# Redesigning a nanobody against ferrous iron transport protein A

The target, ferrous iron transport protein A from the Bacteroidota/Chlorobiota group: MPLHRTKKGQRIRIHSMPHGPLRAQFIRMGISEGDSATCFERLPGGTVVLQKNRQQIAIGRSLANEILIVIVDESKD

The starting nanobody, numbered sequentially rather than by an antibody scheme: QVQLVESGGGSVQAGGSLRLSCAASGSTSSIYTVGWFRQAPGKEREGVAALLRSFGLTYYADSVKGRFTVSLDNAKNTVYLQMNSLKPEDTALYYCAASRSRFLISLEPEDYDYWGQGTQVTVSA

This is the structural model for those sequences.
């Protein structure tokens, strides 16, 4: 599902990112496909704030629609 | 306080190029993201490009991807928008905007704190 559809407090795993330079730039920020993060907050206008470790990243609606995630179910081990 | 001043607008024929400049002054050390927006008559302001300074990360609207390039000159505190292969539909008032958010990647106007006055770009058929 698109990252844009996450709700505050949900744990997610990044499934895929847009191809090209953006993916490499996210990896340099410490965010890659397969990583887990939490939807820390949703801002007006559809911006999603992700928390990974001690880092927060605000991702606007357009880009959040291009990033695919899965919801992490803690009972699903 | 941050002040943003756009320049470089003008009139060109379709297929032409322009380079816009956004000069920042004031407390610029607190600015981490710069965005370019545009508003055509009768339309809503739309995001065109964003630059996250700390990583040089760039993100573009689909309508300009491959034609526009954003870049930064840290020495001059100036962000540029190189616009190539211009089309009549690129005609708009172009704004630069800046955000204090340390890690923001967004084409949403609501995420930006400071705005310039705008510079007009007109592309004739």
């Amino acid at each position: 599902m698109p990252l844009h559809r996450t709700k505050k407090g949900q744990r997610i795993r990044i499934h895929s990112m847009p191809h090209g330079p953006l993916r490499a730039q996210f990896i340099r920020m410490g965010i890659s496909e397969g990583d887990s993060a939490t939807c820390f907050e949703r801002l007006p206008g559809g911006t999603v704030v992700l928390q990974k470790n001690r880092q927060q990243i605000a991702i606007g609606r357009s880009l959040a629609n291009e990033i695919l995630i899965v919801i992490v179910d803690e009972s699903k081990d | 306080q941050v002040q943003l001043v756009e320049s470089g607008g003008g009139s060109v024929q379709a297929g032409g190029s322009l380079r816009l400049s956004c000069a920042a002054s004031g407390s610029t050390s607190s600015i981490y993201t710069v965005g370019w927006f545009r508003q055509a008559p009768g339309k809503e302001r739309e995001g065109v490009a964003a630059l996250l300074r700390s990583f040089g990360l760039t993100y573009y609207a689909d309508s300009v991807k491959g034609r526009f390039t954003v870049s930064l000159d840290n020495a001059k505190n100036t962000v540029y928008l190189q616009m190539n292969s211009l089309k009549p539909e690129d005609t708009a008032l172009y704004y630069c905007a800046a955000s204090r958010s340390r890690f923001l990647i967004s084409l949403e106007p609501e995420d930006y704190d400071y705005w310039g006055q705008g510079t007009q770009v007109t592309v004739s058929a």

Every structure and binding outcome here is a computed prediction, not a measurement.

## F103→Y and I105→L

Does this variant bind more tightly than the template, the best design so far? No, predicted binding is weaker.

In the binder's CDR3, F103 and I105 form backbone hydrogen bonds with target A58, while I105 nestles against target F26, I57 and L63. The variant has no reliable pose. Even conservative replacements may upset this fit, though neither can be blamed alone.

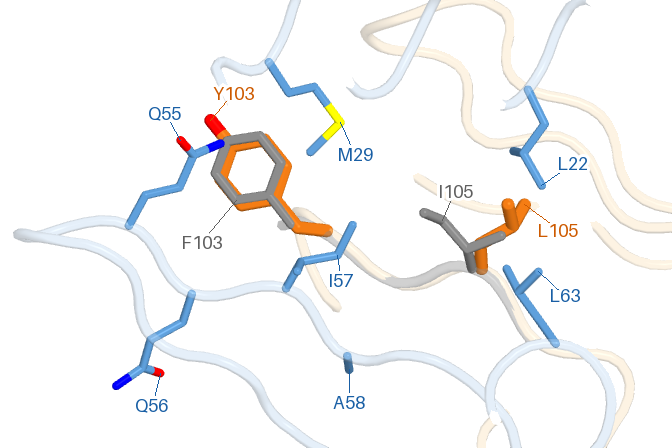
F103→Y and I105→L near target I57, A58 and L63, with old side chains gray, new ones orange and target residues blue. Only one of the repeated predictions is pictured each time, with dashes for its possible hydrogen bonds; only those that persist from model to model count as bonds in the text.

## Y59→Q and I105→Y

Do these replacements improve recognition of the target? No, predicted recognition worsens greatly.

Y59, in CDR2, lies against target L22 and L63 and hydrogen-bonds to target E66. No convincing pose emerges. Glutamine lacks the ring's broad surface, and tyrosine may be too bulky for position 105.

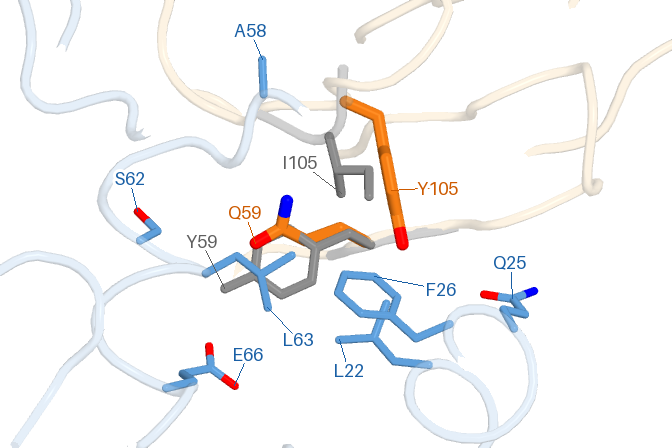
Y59→Q and I105→Y, overlaid on the template's pose, near target L22, F26, L63 and E66.

## F103→I

Is it true that F103→I would impair recognition? No, recognition is predicted to improve, and this variant becomes the template.

Isoleucine keeps the backbone bond to target A58 and extends its packing from I57 to the flanking Q56 and A58. Side chains branched near the backbone favor extended conformations, which may suit pairing with this target strand.

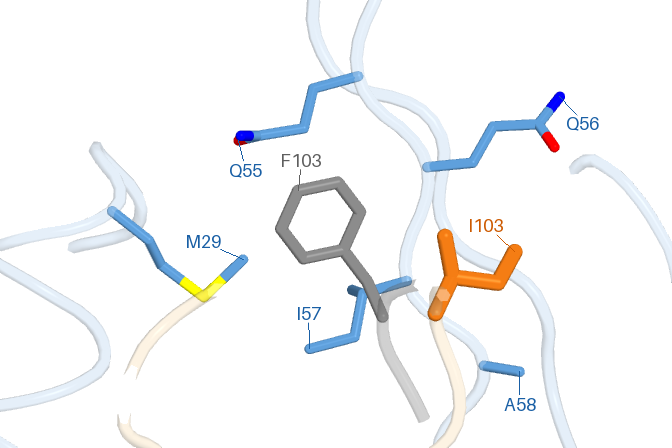
F103→I beside target Q56, I57 and A58.

## F55→Y and E108→D

How does binding shift, if at all? It shifts upward in the prediction, and both replacements carry forward.

In CDR2, F55 rests on target M29 and Q55. Tyrosine instead meets target Q25 and I57 and hydrogen-bonds to the backbone of Q56. In CDR3, the shorter D108 keeps the bonds to target S62 and adds one to the backbone of R61. Either replacement could account for the gain.

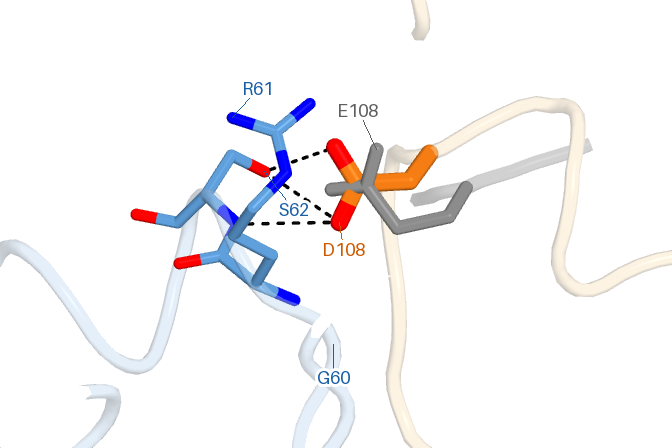
E108→D beside target G60, R61 and S62.

## Y55→Q and D111→H

Does this pair make the binder stick better? No, modelled binding is far worse.

Glutamine removes the binder's ring from target Q25 and I57, while histidine replaces a CDR3 aspartate that hydrogen-bonds to target T47. Either loss could matter, but without a dependable pose the cause stays open.

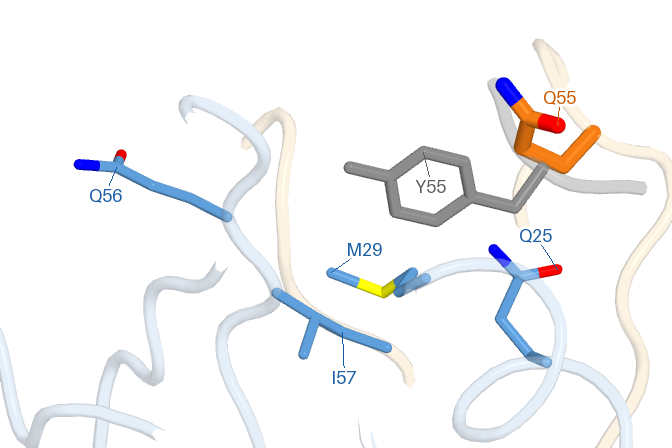
Y55→Q, overlaid on the template's pose, near target Q25, M29 and I57.

## I103→M

Is this variant expected to keep, gain or lose binding? It is likely to lose a great deal.

Methionine retains the backbone bond to target A58 but packs against I57 instead of Q56 and A58. The pose shifts, and binder Y55 trades its contacts for target M29. Since both side chains are hydrophobic, isoleucine's shape probably matters.

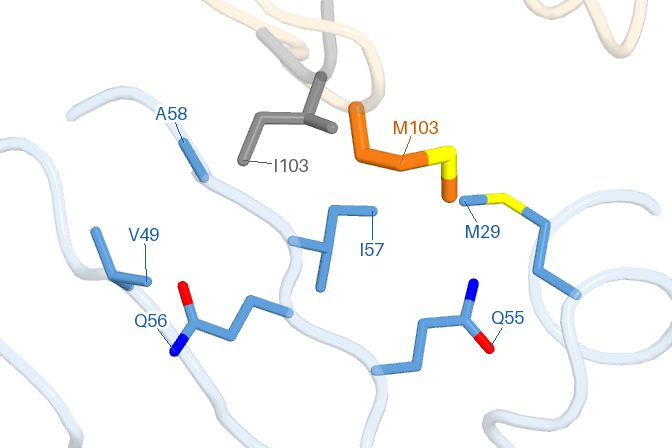
I103→M near target Q56, I57 and A58.

## L104→S and D108→H

Does this variant bind more tightly than the template? No, predicted binding is much weaker.

Serine removes the CDR3 leucine's nonpolar cover over target A58, and histidine removes the carboxylate bonded to target R61 and S62. No trustworthy pose remains to separate their effects.

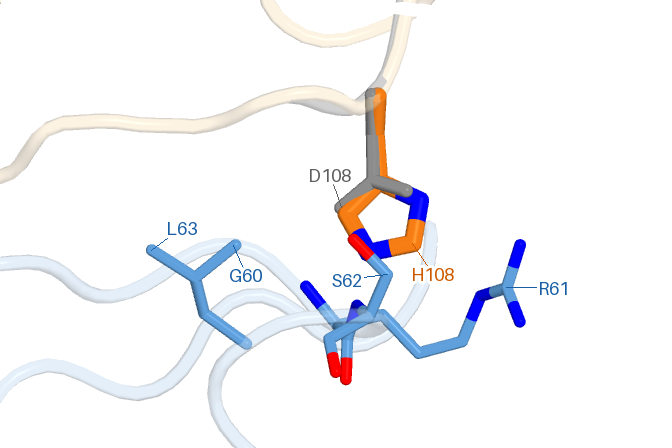
D108→H, overlaid on the template's pose, near target R61 and S62.

## T58→S

Does T58→S improve recognition? No, predicted recognition is about the same, and the template keeps threonine.

Both versions of this CDR2 residue only graze target P21, so the missing methyl group probably contributes little.

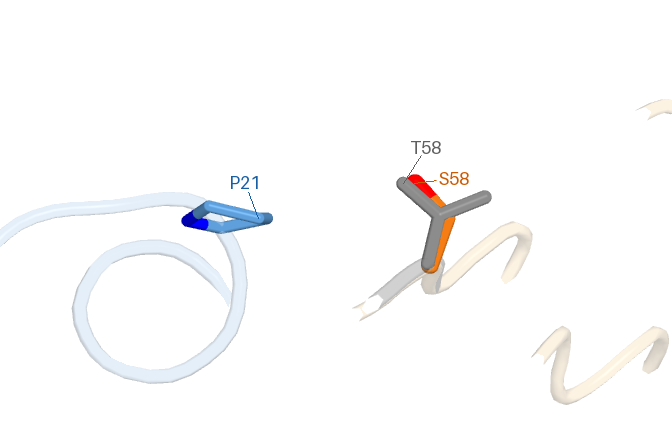
T58→S near target P21.

## Y55→A and I103→R

Is it true that this pair would impair recognition? Yes, severely, according to the prediction.

Binder A55 rests on target M29, giving up tyrosine's contacts with Q25, Q56 and I57. R103 keeps the bond to target A58 and adds one to the backbone of Q56, but loses isoleucine's packing. The new bond apparently cannot repay the lost nonpolar contact.

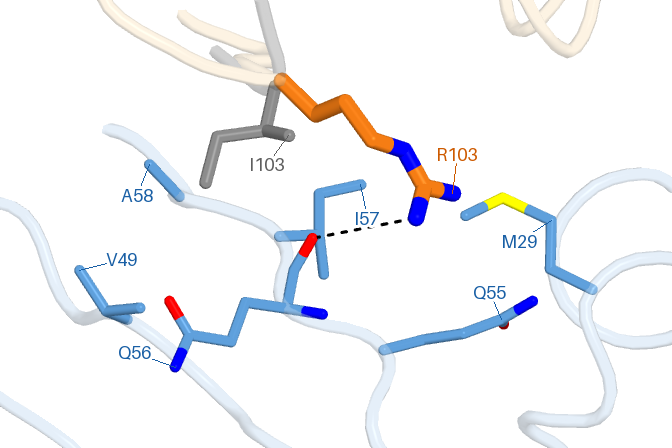
I103→R near target Q56, I57 and A58.

## L104→I

How does binding shift with this replacement? The computed shift is sharply downward.

Leucine leans on target A58, whereas isoleucine yields no reliable pose. That contact alone does not explain so large a loss. Perhaps branching near the backbone, welcome at 103, crowds the loop here.

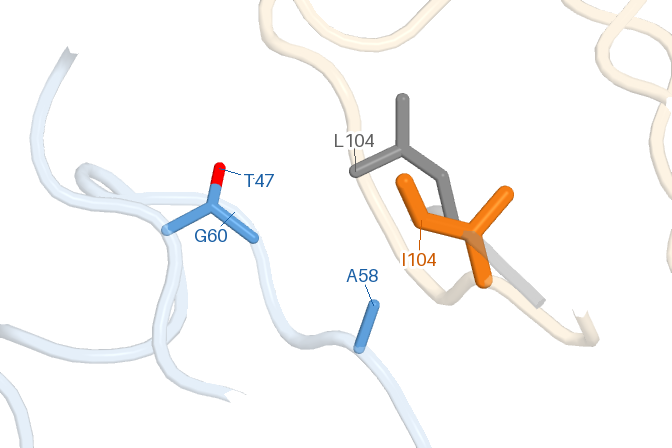
L104→I near target T47, A58 and G60.

## S101→R and D108→N

Do these replacements help the binder stick? Yes, predicted binding improves, and both enter the template.

In CDR3, S101 has no consistent target contact, while arginine brushes target E41, L43, V49, Q56 and A58. N108 leaves target R61 and S62 to hydrogen-bond with T47 and the backbone of G45. The pose shifts, bringing binder L52 and Y55 onto target M29 and binder L57 onto F26. Attraction between arginine and target E41 may help, but neither replacement is tested alone.

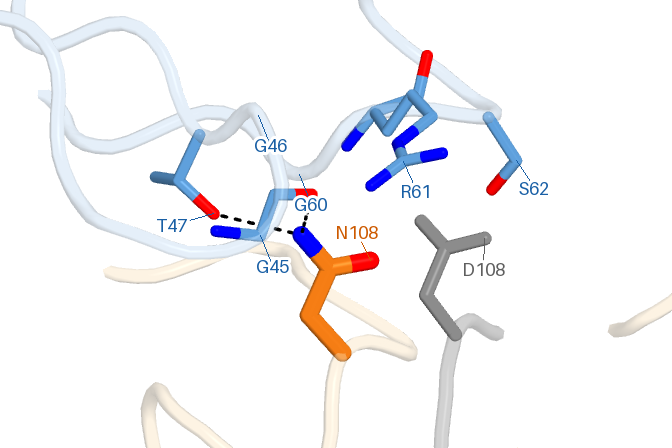
D108→N among target G45, T47, R61 and S62.

## R101→K and D111→R

Should this variant keep, gain or lose binding? It is expected to lose heavily.

Lysine preserves the charge at 101, but arginine at 111 reverses a charge and replaces the small partner of target T47. No credible pose results. The reversal looks more disruptive, though lysine may also contribute.

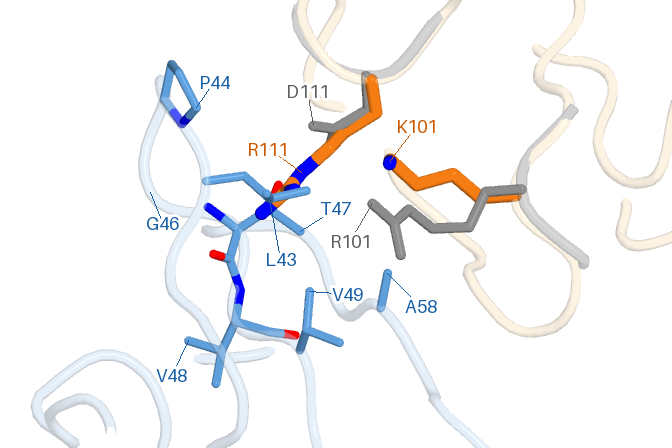
R101→K and D111→R, overlaid on the template's pose, near target L43, T47 and V49.

## R101→N and S106→G

Is binding tighter than the template's? No, it is predicted to be far weaker.

Both original residues touch the target only lightly, CDR3's S106 at target T47 and G60, so contacts do little to explain the lack of a settled pose. Asparagine removes a charge, and glycine may loosen the loop.

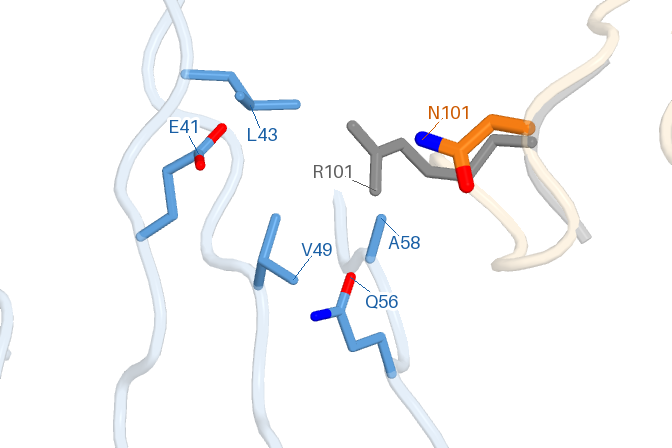
R101→N, overlaid on the template's pose, near target E41, L43 and V49.

## Y55→M and G56→A

Does this pair improve recognition? No, modelled recognition is essentially unchanged, so the template stays.

Binder M55 keeps contact with target M29 and exchanges a hydrogen bond to target Q55 for packing on R28. Next door in CDR2, alanine loses glycine's backbone bond to target Q25. A sizable hydrophobic side chain may suffice at 55, although opposing effects could be cancelling.

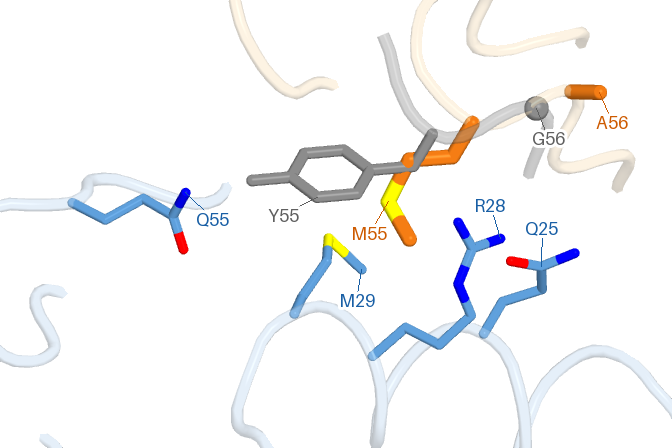
Y55→M and G56→A near target Q25, R28, M29 and Q55.

## R101→E and N108→D

Is it true that these replacements would impair recognition? Yes, predicted recognition drops steeply.

E101 makes no lasting target contact, D108 returns to target R61 and S62, and binder Y59 loses its bonds to target S62 and L63. Because an earlier template accommodates D108, suspicion falls on glutamate, which target E41 may repel.

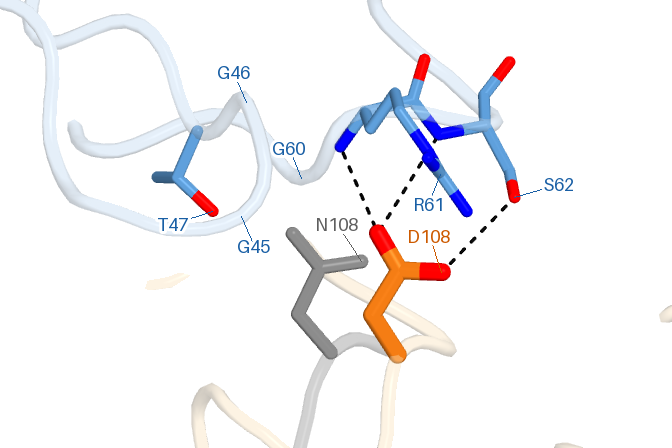
N108→D among target G45, T47, R61 and S62.

## Y59→W and S106→W

How does binding shift with this pair? It shifts far downward in the prediction.

Tryptophan at 59 lacks the hydroxyl that can bond to target S62 and E66, while at 106 it may crowd target T47 and G60. With no dependable pose, both explanations remain guesses.

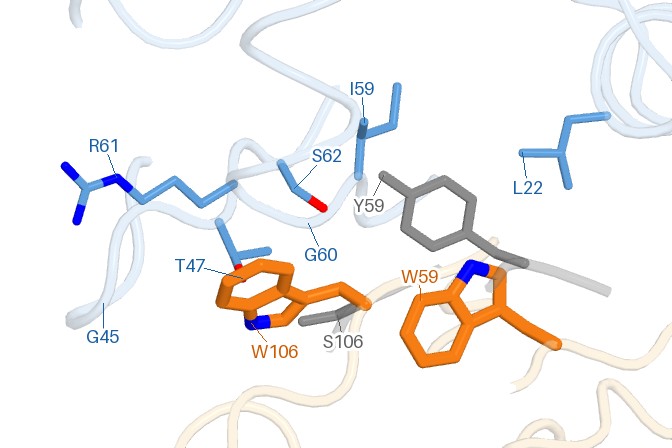
Y59→W and S106→W near target L22, T47, G60 and S62.

## What the predictions favor

The best design carries F55→Y, S101→R, F103→I and E108→N and is predicted to bind far better than the starting nanobody.

Its sequence: QVQLVESGGGSVQAGGSLRLSCAASGSTSSIYTVGWFRQAPGKEREGVAALLRSYGLTYYADSVKGRFTVSLDNAKNTVYLQMNSLKPEDTALYYCAASRRRILISLNPEDYDYWGQGTQVTVSA

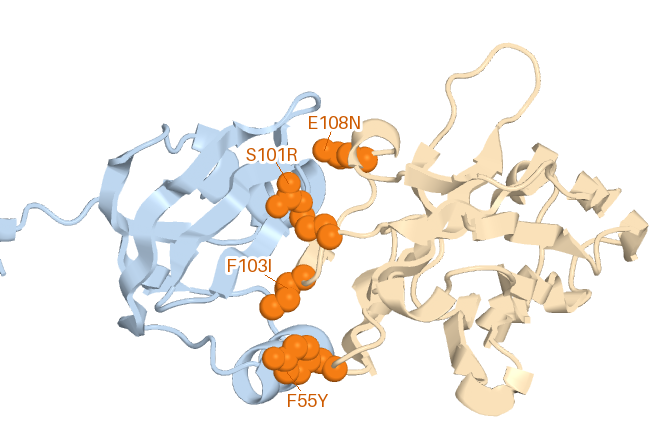
The final complex, with the target pale blue, the binder pale orange and side chains that differ from the start as orange spheres.

The predictions favor a CDR3 whose backbone pairs with target A58 and G60, carrying precisely shaped aliphatic side chains: I103 against target M29, Q55 and I57, L104 over A58, and I105 against F26 and L63. Around this core they favor small hydrogen-bonding residues, N108 and D111, at target T47, together with R101 near target E41.

In CDR2, they favor leucines at 52 and 57 against the target's L22–M29 helical surface, tyrosine or possibly methionine at 55, and Y59, which combines packing with hydrogen bonds to target S62, L63 and E66.

The clearest replacements to avoid are methionine at 103 and isoleucine at 104, each predicted to be very costly alone. Paired replacements also caution against negative charge at 101, bulk at 105 or 106, and changes to Y59 or D111.